Interviewer: The target is a thioredoxin-like fold domain-containing protein from Chloroflexota, and the binder is a nanobody. What kind of surface does the binder cover?

Designer: A mostly greasy one. Loops supply much of it, a helix face adds small and oily side chains, and a strand contributes an acidic residue at the edge. Everything said here, shapes and verdicts alike, is a prediction model's reading of the interface; no laboratory has measured any of it.

Interviewer: Here are the two chains, each numbered sequentially from its first residue.
Target: MSEIQVLLVSSFGCKPCQRVKERLQQLRAVFPELRVEEVDLGSEEGTALALRYRLAALPGIVINGRMALVGDVPEALLRQELEAARRVQAR
Starting nanobody: QVQLVESGGGLVQPGGRLRLSCAASGFRFRFIPMQWYRQSPGTERELVAAIGAFGGDTDYGDSVKGRFTISRDNAKTTVYLEMNSLKPEDTATYYCSAVQGKRDYWGRGTQVTVSS

Designer: In that starting model, the binder's Phe31, in CDR1, lies against the target's Leu41, Thr47, Ala50 and Leu51. Phe54, in CDR2, covers Leu41, Leu55, Ala56, Ala57 and Leu58. The binder's Pro33, Gln35 and Val99 gather around the target's Phe12. In CDR3, Gln100 rests on Gly42, and the backbone of Gly101 hydrogen-bonds to Asp40. Asp59, in CDR2, forms a salt bridge with the target's Lys15. This is the first parent.

Interviewer: The first candidate carries F31L, in CDR1. What does the model say?

Designer: The modelled interaction gets weaker, so the parent stays. Phe31 sits against the target's Leu41, Thr47, Ala50 and Leu51, whereas Leu31 has no placement the model trusts. Leucine is still oily but smaller and not aromatic, so it probably fills this patch less well.

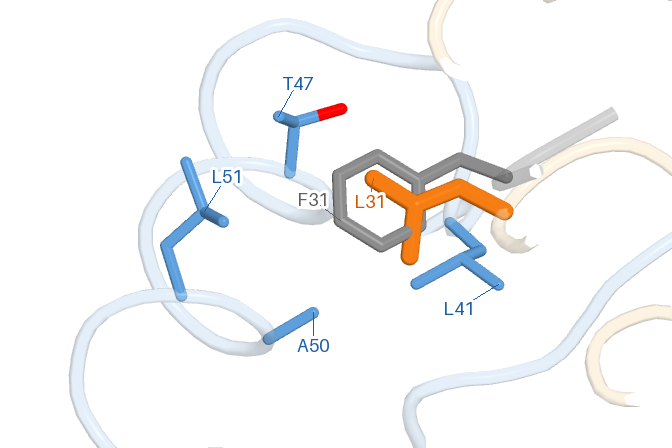
F31L on the binder, with the old side chain in gray, the new one in orange and the target's Leu41, Thr47, Ala50 and Leu51 in blue. Dashes in these pictures mark polar contacts in a single prediction; some don't hold up in repeat predictions, and the text doesn't count them.

Interviewer: Next is D57I, in CDR2, on the same parent.

Designer: Predicted to be deleterious, and the parent is kept. Asp57 only grazes the target's Gly13, Cys14, Lys15 and Pro16, and Ile57 has no dependable position there. One likely factor is charge: isoleucine cannot offer the negative charge that aspartate holds near Lys15.

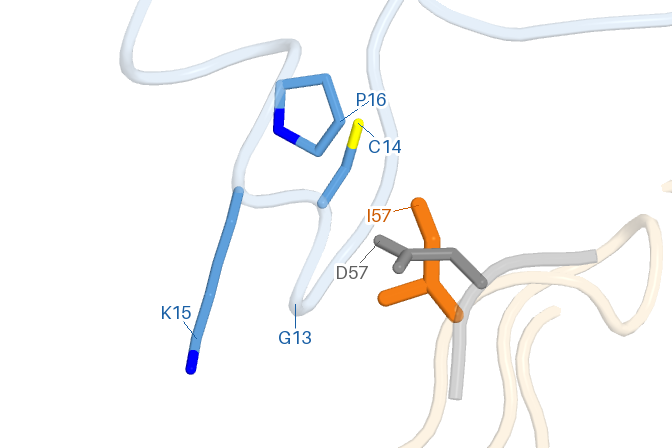
D57I on the binder, beside the target's Gly13, Cys14, Lys15 and Pro16.

Interviewer: The next candidate pairs F31V in CDR1 with V99W in CDR3.

Designer: Predicted binding is weaker, and the parent does not change. Before the edits, Phe31 covers Leu41, Thr47, Ala50 and Leu51 while Val99 lies against Phe12. Afterwards neither Val31 nor Trp99 is placed with confidence. Valine is much smaller than phenylalanine and tryptophan much larger than valine, so a poor fit at either site is plausible, but the pair cannot say which edit matters more.

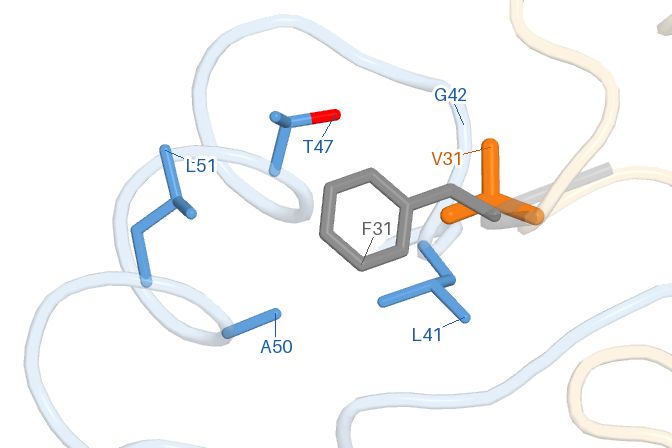
F31V on the binder, near the target's Leu41, Gly42, Thr47, Ala50 and Leu51.

Interviewer: Another pair, both in CDR1: F31W + P33F.

Designer: This one is predicted to be deleterious too, leaving the starting design as the parent. Phe31 gives up its modelled place over Leu41, Thr47, Ala50 and Leu51, and Pro33 its place against Phe12; the replacements, Trp31 and Phe33, are both uncertain in position. Both edits add bulk, which may crowd the interface, though their separate effects stay unknown here.

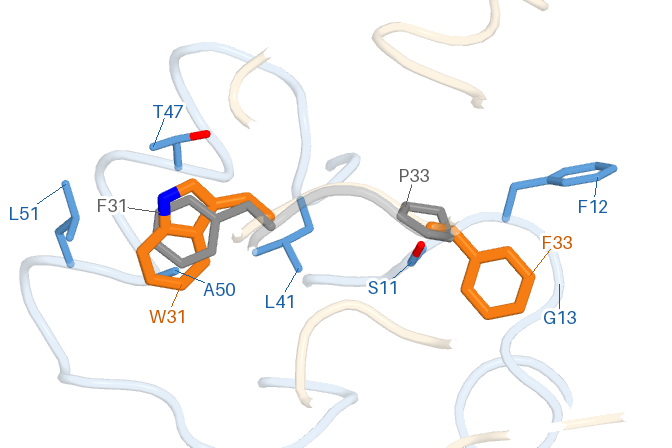
F31W + P33F on the binder, with the target's Ser11, Phe12, Gly13, Leu41, Thr47, Ala50 and Leu51.

Interviewer: Now R28V, near the start of CDR1.

Designer: The modelled interaction gets stronger, and this candidate becomes the parent. The contacts do not explain why. Arg28 lightly touches the target's Thr47 and Leu51, and Val28 keeps only the light touch on Thr47. Elsewhere, Pro33 and Gln35 lose their hold on Phe12, and the salt bridge from Asp59 to Lys15 disappears. Perhaps a charged arginine simply gains little beside Thr47 and Leu51, but that is a guess.

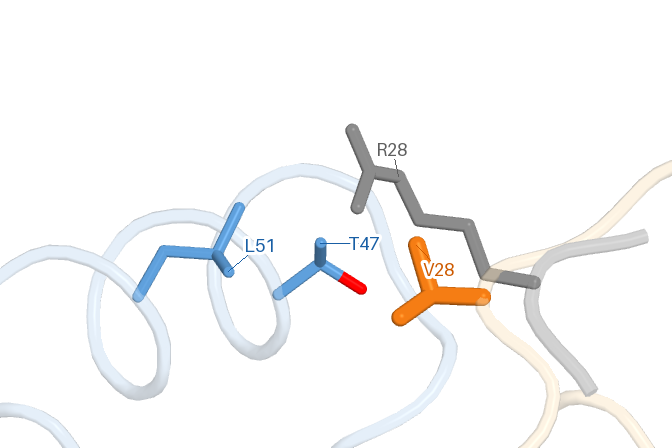
R28V on the binder, beside the target's Thr47 and Leu51.

Interviewer: With R28V in place, the next edit is A53P, in CDR2.

Designer: It is predicted to be neutral, so the parent remains the R28V design. Ala53 has slight contact with the target's Ser11, Leu41 and Leu58. Pro53 sits more firmly against Leu41 and Leu58 but no longer reaches Ser11. The extra oily contact may be offset by other costs, such as proline's rigidity; the contacts do not settle it.

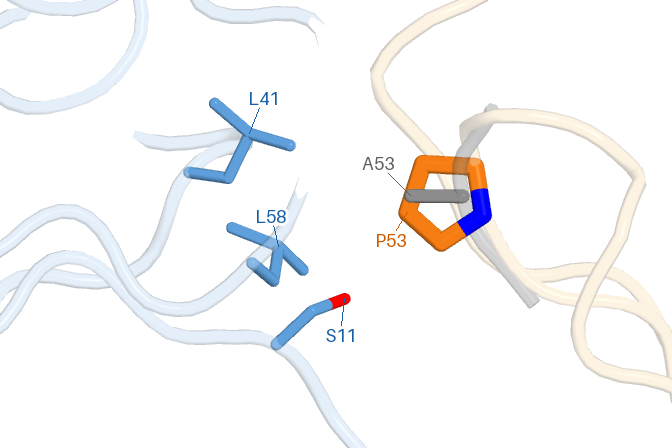
A53P on the binder, near the target's Ser11, Leu41 and Leu58.

Interviewer: F54L comes next, also in CDR2.

Designer: Predicted binding is stronger, and the parent now carries R28V + F54L. Leu54 covers the same target residues as Phe54 did: Leu41, Leu55, Ala56, Ala57 and Leu58. Since the list of contacts is unchanged, the gain must lie in something it does not show. Leucine's smaller, flexible side chain may simply suit this patch of leucines and alanines better.

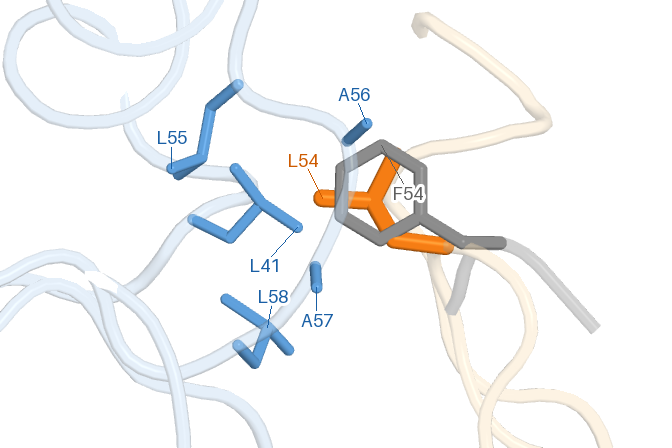
F54L on the binder, over the target's Leu41, Leu55, Ala56, Ala57 and Leu58.

Interviewer: Back to CDR1, with F31W by itself on this newer parent.

Designer: The modelled interaction gets much weaker, and the parent stands. Phe31 is settled against Leu41, Thr47, Ala50 and Leu51; Trp31 has no reliable placement. Tryptophan is aromatic as well, so aromaticity alone is not enough, and its larger size is the likelier problem. This also shows that F31W can do harm in the model without P33F beside it.

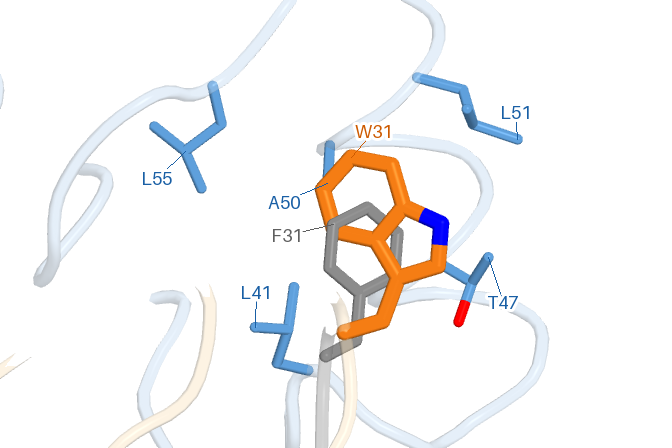
F31W on the binder, with the target's Leu41, Thr47, Ala50, Leu51 and Leu55.

Interviewer: What about L54D, in CDR2?

Designer: Strongly deleterious, according to the prediction; the parent is unchanged. Leu54 lies over Leu41, Leu55, Ala56, Ala57 and Leu58, while Asp54 cannot be placed with confidence. Putting a negative charge against oily side chains, which offer it no partner, probably accounts for much of the drop.

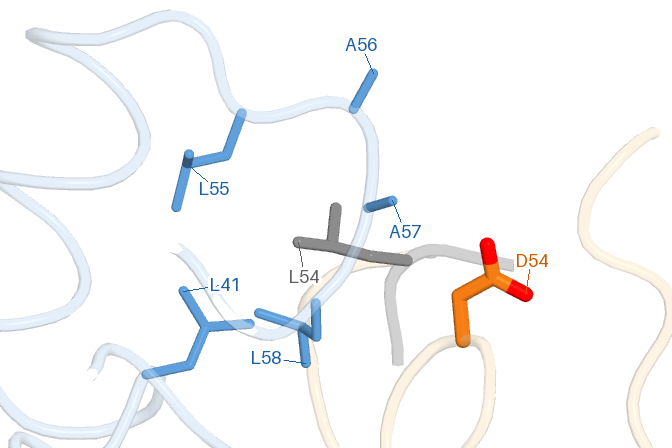
L54D on the binder, facing the target's Leu41, Leu55, Ala56, Ala57 and Leu58.

Interviewer: The next candidate has F31M, in CDR1.

Designer: Predicted binding is much weaker, so the parent holds its place. Unlike the other replacements at this site so far, Met31 does find a clear position, against the target's Leu41, Ala50 and Leu51. What goes missing is Phe31's contact with Thr47. Methionine is oily but lacks a flat aromatic ring, which may be what this site rewards.

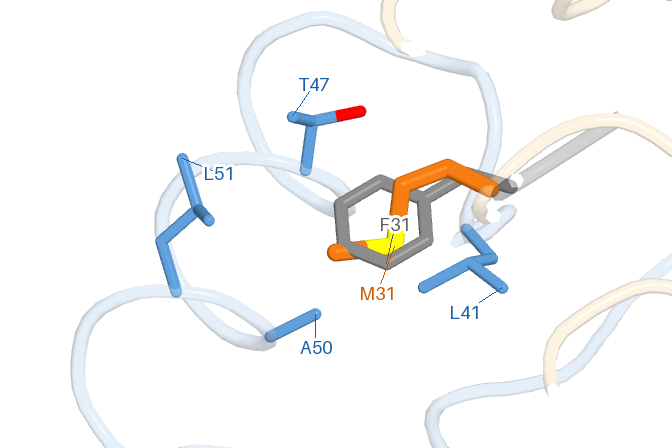
F31M on the binder, beside the target's Leu41, Thr47, Ala50 and Leu51.

Interviewer: Then R30L, right next to that position.

Designer: Predicted to be heavily deleterious, and the parent is retained. Arg30 only brushes the target's Leu51, and Leu30 has no lasting contact with the target at all. So slight a change at the interface does not account for so large a predicted loss. The edit removes a positive charge, but the contacts do not show what that charge is doing.

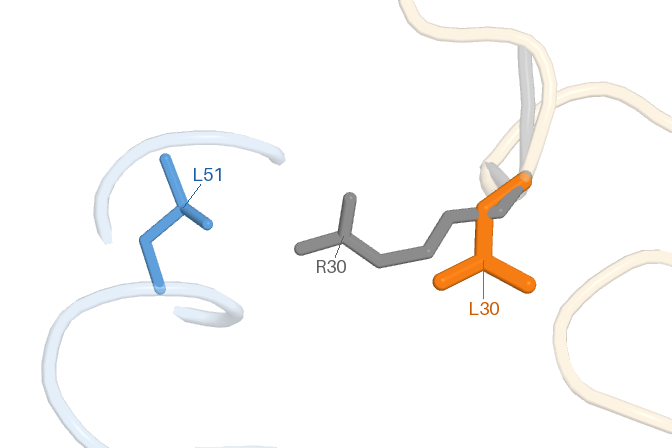
R30L on the binder, near the target's Leu51.

Interviewer: A pair across two loops now: A53T in CDR2 and Q100F in CDR3.

Designer: The modelled interaction gets much weaker, and the parent carries on. In the parent, the side chain of Gln100 hydrogen-bonds to the backbone of the target's Gly42 and rests on that residue, while Ala53 lightly touches Ser11, Leu41 and Leu58. Neither Thr53 nor Phe100 has a trustworthy position. Phenylalanine's side chain cannot form the hydrogen bond that glutamine makes, a plausible part of the loss, but the two edits are not separated.

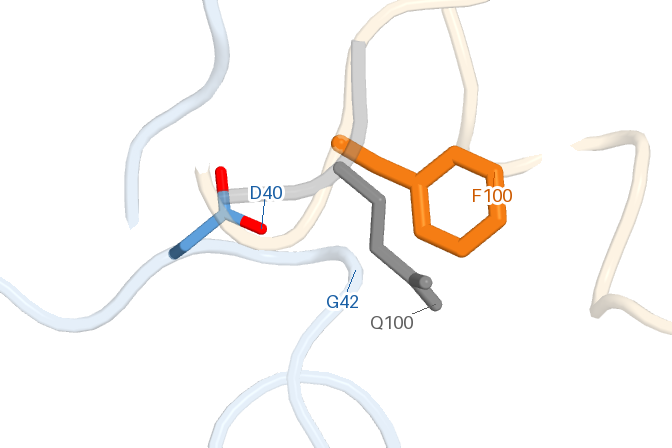
Q100F, from the candidate A53T + Q100F, near the target's Asp40 and Gly42.

Interviewer: Another pair over the same loops, G55N + K102G.

Designer: Predicted binding is much weaker here as well, with no change of parent. Gly55 has no steady contact with the target, and Asn55 gains one against Ala57. Lys102 has none, and neither does Gly102. A new contact alongside a large predicted loss is not explained by the contacts, and the pair alone cannot assign the blame.

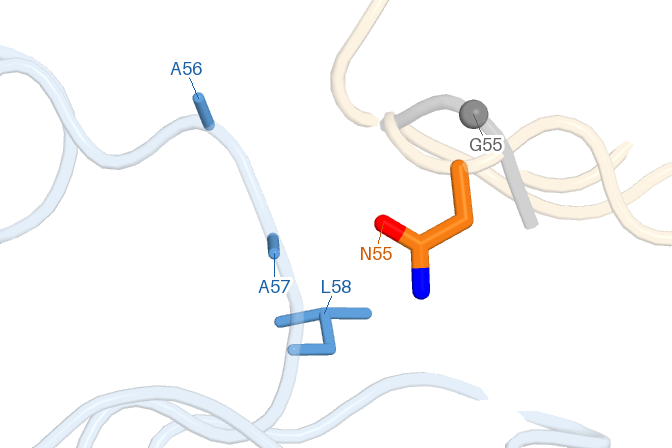
G55N, from the candidate G55N + K102G, beside the target's Ala56, Ala57 and Leu58.

Interviewer: V99Y, in CDR3, is the next edit.

Designer: This is predicted to be strongly deleterious, and the parent survives. Val99 sits against the target's Phe12, but Tyr99 keeps no steady contact with the target. The backbone hydrogen bond from neighbouring Gly101 to Asp40 goes too. Tyrosine is far bulkier than valine, so it may not fit the space beside Phe12.

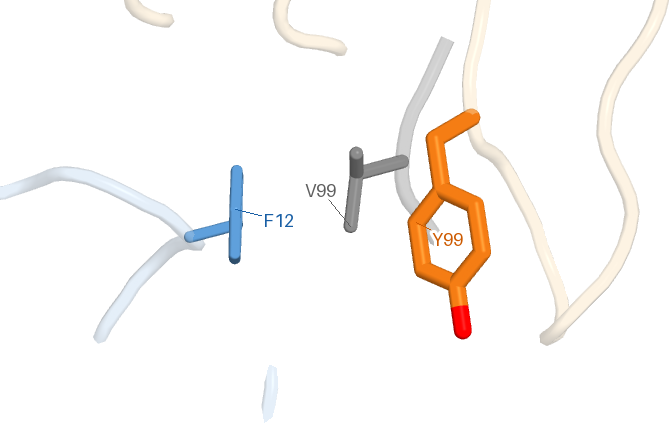
V99Y on the binder, next to the target's Phe12.

Interviewer: Now K102G without its earlier companion.

Designer: The modelled interaction gets much weaker, and the parent is kept. Gly102 gains a backbone-to-backbone hydrogen bond with the target's Gly42, where Lys102 has no steady contact. However, the whole pose shifts, and the hydrogen bonds from Gln100 to Gly42 and from Gly101 to Asp40 are lost. Glycine is unusually flexible, so it may loosen this loop. The result also makes K102G a likely source of the predicted loss in the G55N + K102G pair.

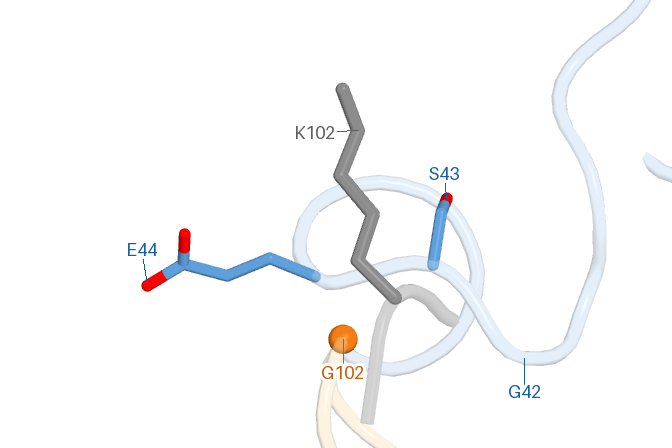
K102G on the binder, with the old binder laid onto the new pose, near the target's Gly42, Ser43 and Glu44.

Interviewer: L54I returns to CDR2 with a subtle swap.

Designer: Predicted to be deleterious, though less severely than L54D; the parent stays put. Ile54 still covers Leu41, Ala56, Ala57 and Leu58, but loses Leu54's contact with Leu55. Isoleucine is just as oily and about the same size, so the difference probably lies in its branching, which changes the shape of the side chain.

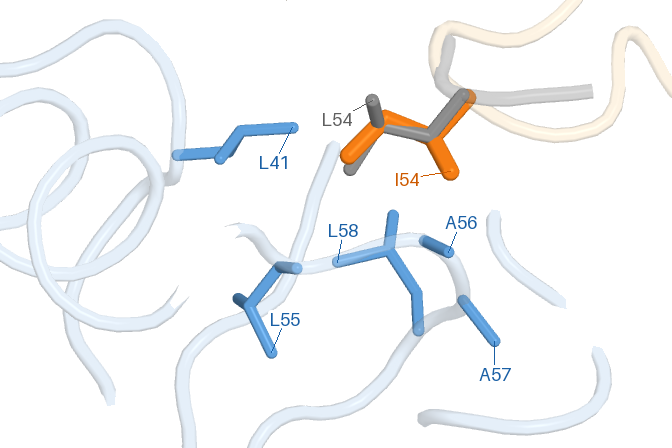
L54I on the binder, over the target's Leu41, Leu55, Ala56, Ala57 and Leu58.

Interviewer: V99L is a similarly small edit, in CDR3.

Designer: Predicted binding is weaker, and the parent remains. Leu99 rests against the target's Phe12 just as Val99 does, so the contacts do not explain the drop. Leucine is slightly larger, and that may be enough to strain a snug site.

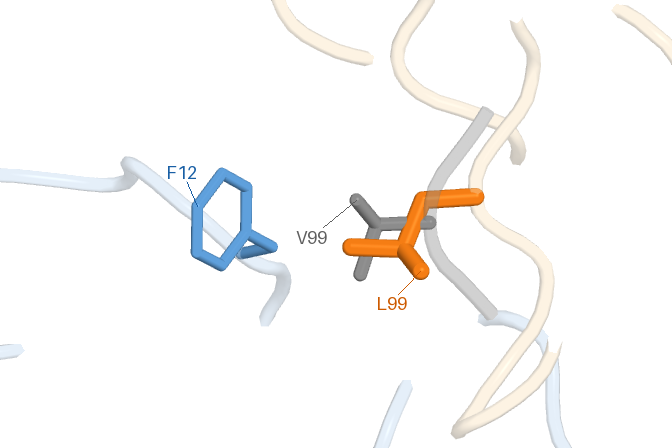
V99L on the binder, beside the target's Phe12.

Interviewer: The next candidate joins G55N and G56L, neighbours in CDR2.

Designer: The modelled interaction gets stronger, and the parent becomes R28V + F54L + G55N + G56L. Gly55 has no steady contact, but the side chain of Asn55 now hydrogen-bonds to the backbone of the target's Leu58 and rests on that residue. Position 56 has no steady contact before or after. Asparagine's polar side chain gives a plausible reason for the gain, yet Leu56 could contribute indirectly, and the pair does not separate them.

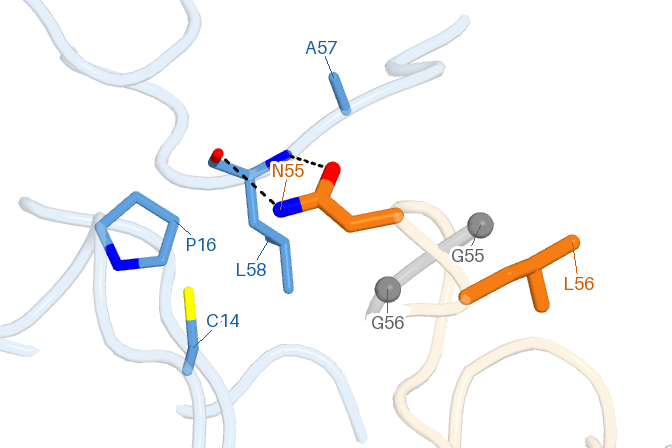
G55N + G56L on the binder, near the target's Cys14, Pro16, Ala57 and Leu58.

Interviewer: On that parent, what does L54E do?

Designer: It is predicted to be strongly deleterious, so the parent is not replaced. Leu54 covers Leu41, Leu55, Ala56, Ala57 and Leu58, and Glu54 has no confident place among them. As with aspartate, a negative charge is probably a poor match for this oily patch.

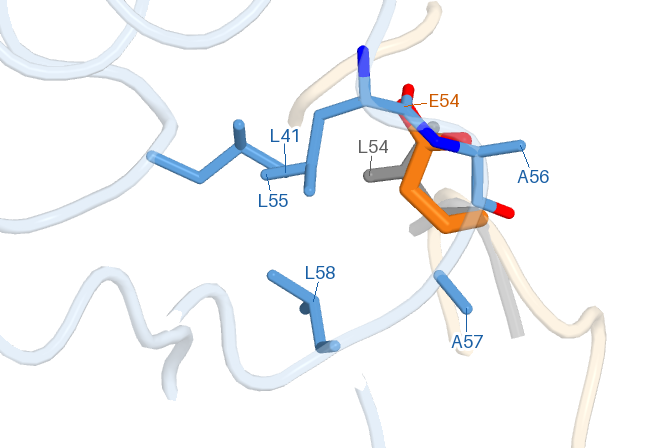
L54E on the binder, laid onto the parent's pose, with the target's Leu41, Leu55, Ala56, Ala57 and Leu58.

Interviewer: Which design stands at the end?

Designer: The overall best is the parent carrying R28V + F54L + G55N + G56L. Its predicted binding is much stronger than the starting design's, and the model is moderately confident in the interface. Pro33 and Gln35 are again seen against Phe12, while the salt bridge from Asp59 to Lys15 is absent.
Final nanobody: QVQLVESGGGLVQPGGRLRLSCAASGFVFRFIPMQWYRQSPGTERELVAAIGALNLDTDYGDSVKGRFTISRDNAKTTVYLEMNSLKPEDTATYYCSAVQGKRDYWGRGTQVTVSS

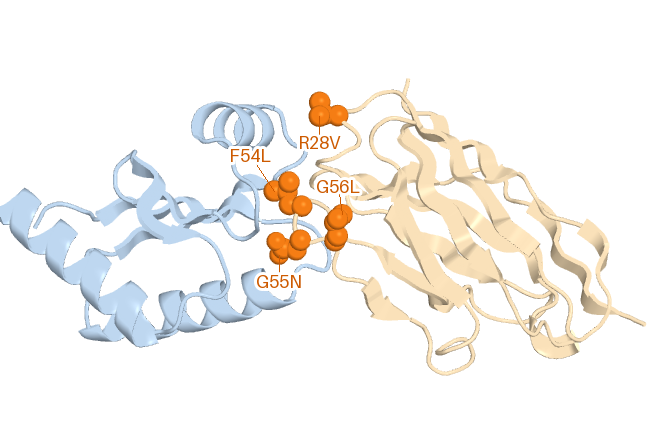
The whole final complex, with the target in pale blue, the binder in pale orange, and the side chains that differ from the start as orange spheres.

Interviewer: So what does this target want from a binder?

Designer: The predictions favor an oily side chain of the right shape at two main sites. At position 31, phenylalanine over Leu41, Thr47, Ala50 and Leu51 is preferred to every replacement tried: leucine, methionine and tryptophan alone, and valine in a pair. At position 54, leucine is favored over phenylalanine and isoleucine, and acidic residues are the ones to avoid against Leu41, Leu55, Ala56, Ala57 and Leu58.

Around the target's Phe12, the predictions favor a compact valine at position 99. Leucine and tyrosine both do worse, and tryptophan appears only in a losing pair. Pro33 and Gln35 also sit there, but neither has been tested alone.

Interviewer: And the polar parts?

Designer: The predictions favor keeping Gln100 for its hydrogen bond to the backbone of Gly42, although its only replacement comes paired with A53T. Gly101 adds a backbone hydrogen bond to Asp40, and Lys102 is best left alone, since glycine there disturbs both bonds. Asn55 looks useful for reaching the backbone of Leu58, with the caveat that its gain arrives together with Leu56.

Near the edges, valine is favored over arginine at position 28, yet Arg30 and Asp57 are better kept than swapped for oily residues. Position 53 tolerates proline. The broad lesson is to match oil with oil, respect size and shape, and give exposed backbone a polar partner, remembering that several of these predicted effects go beyond what the contacts can explain.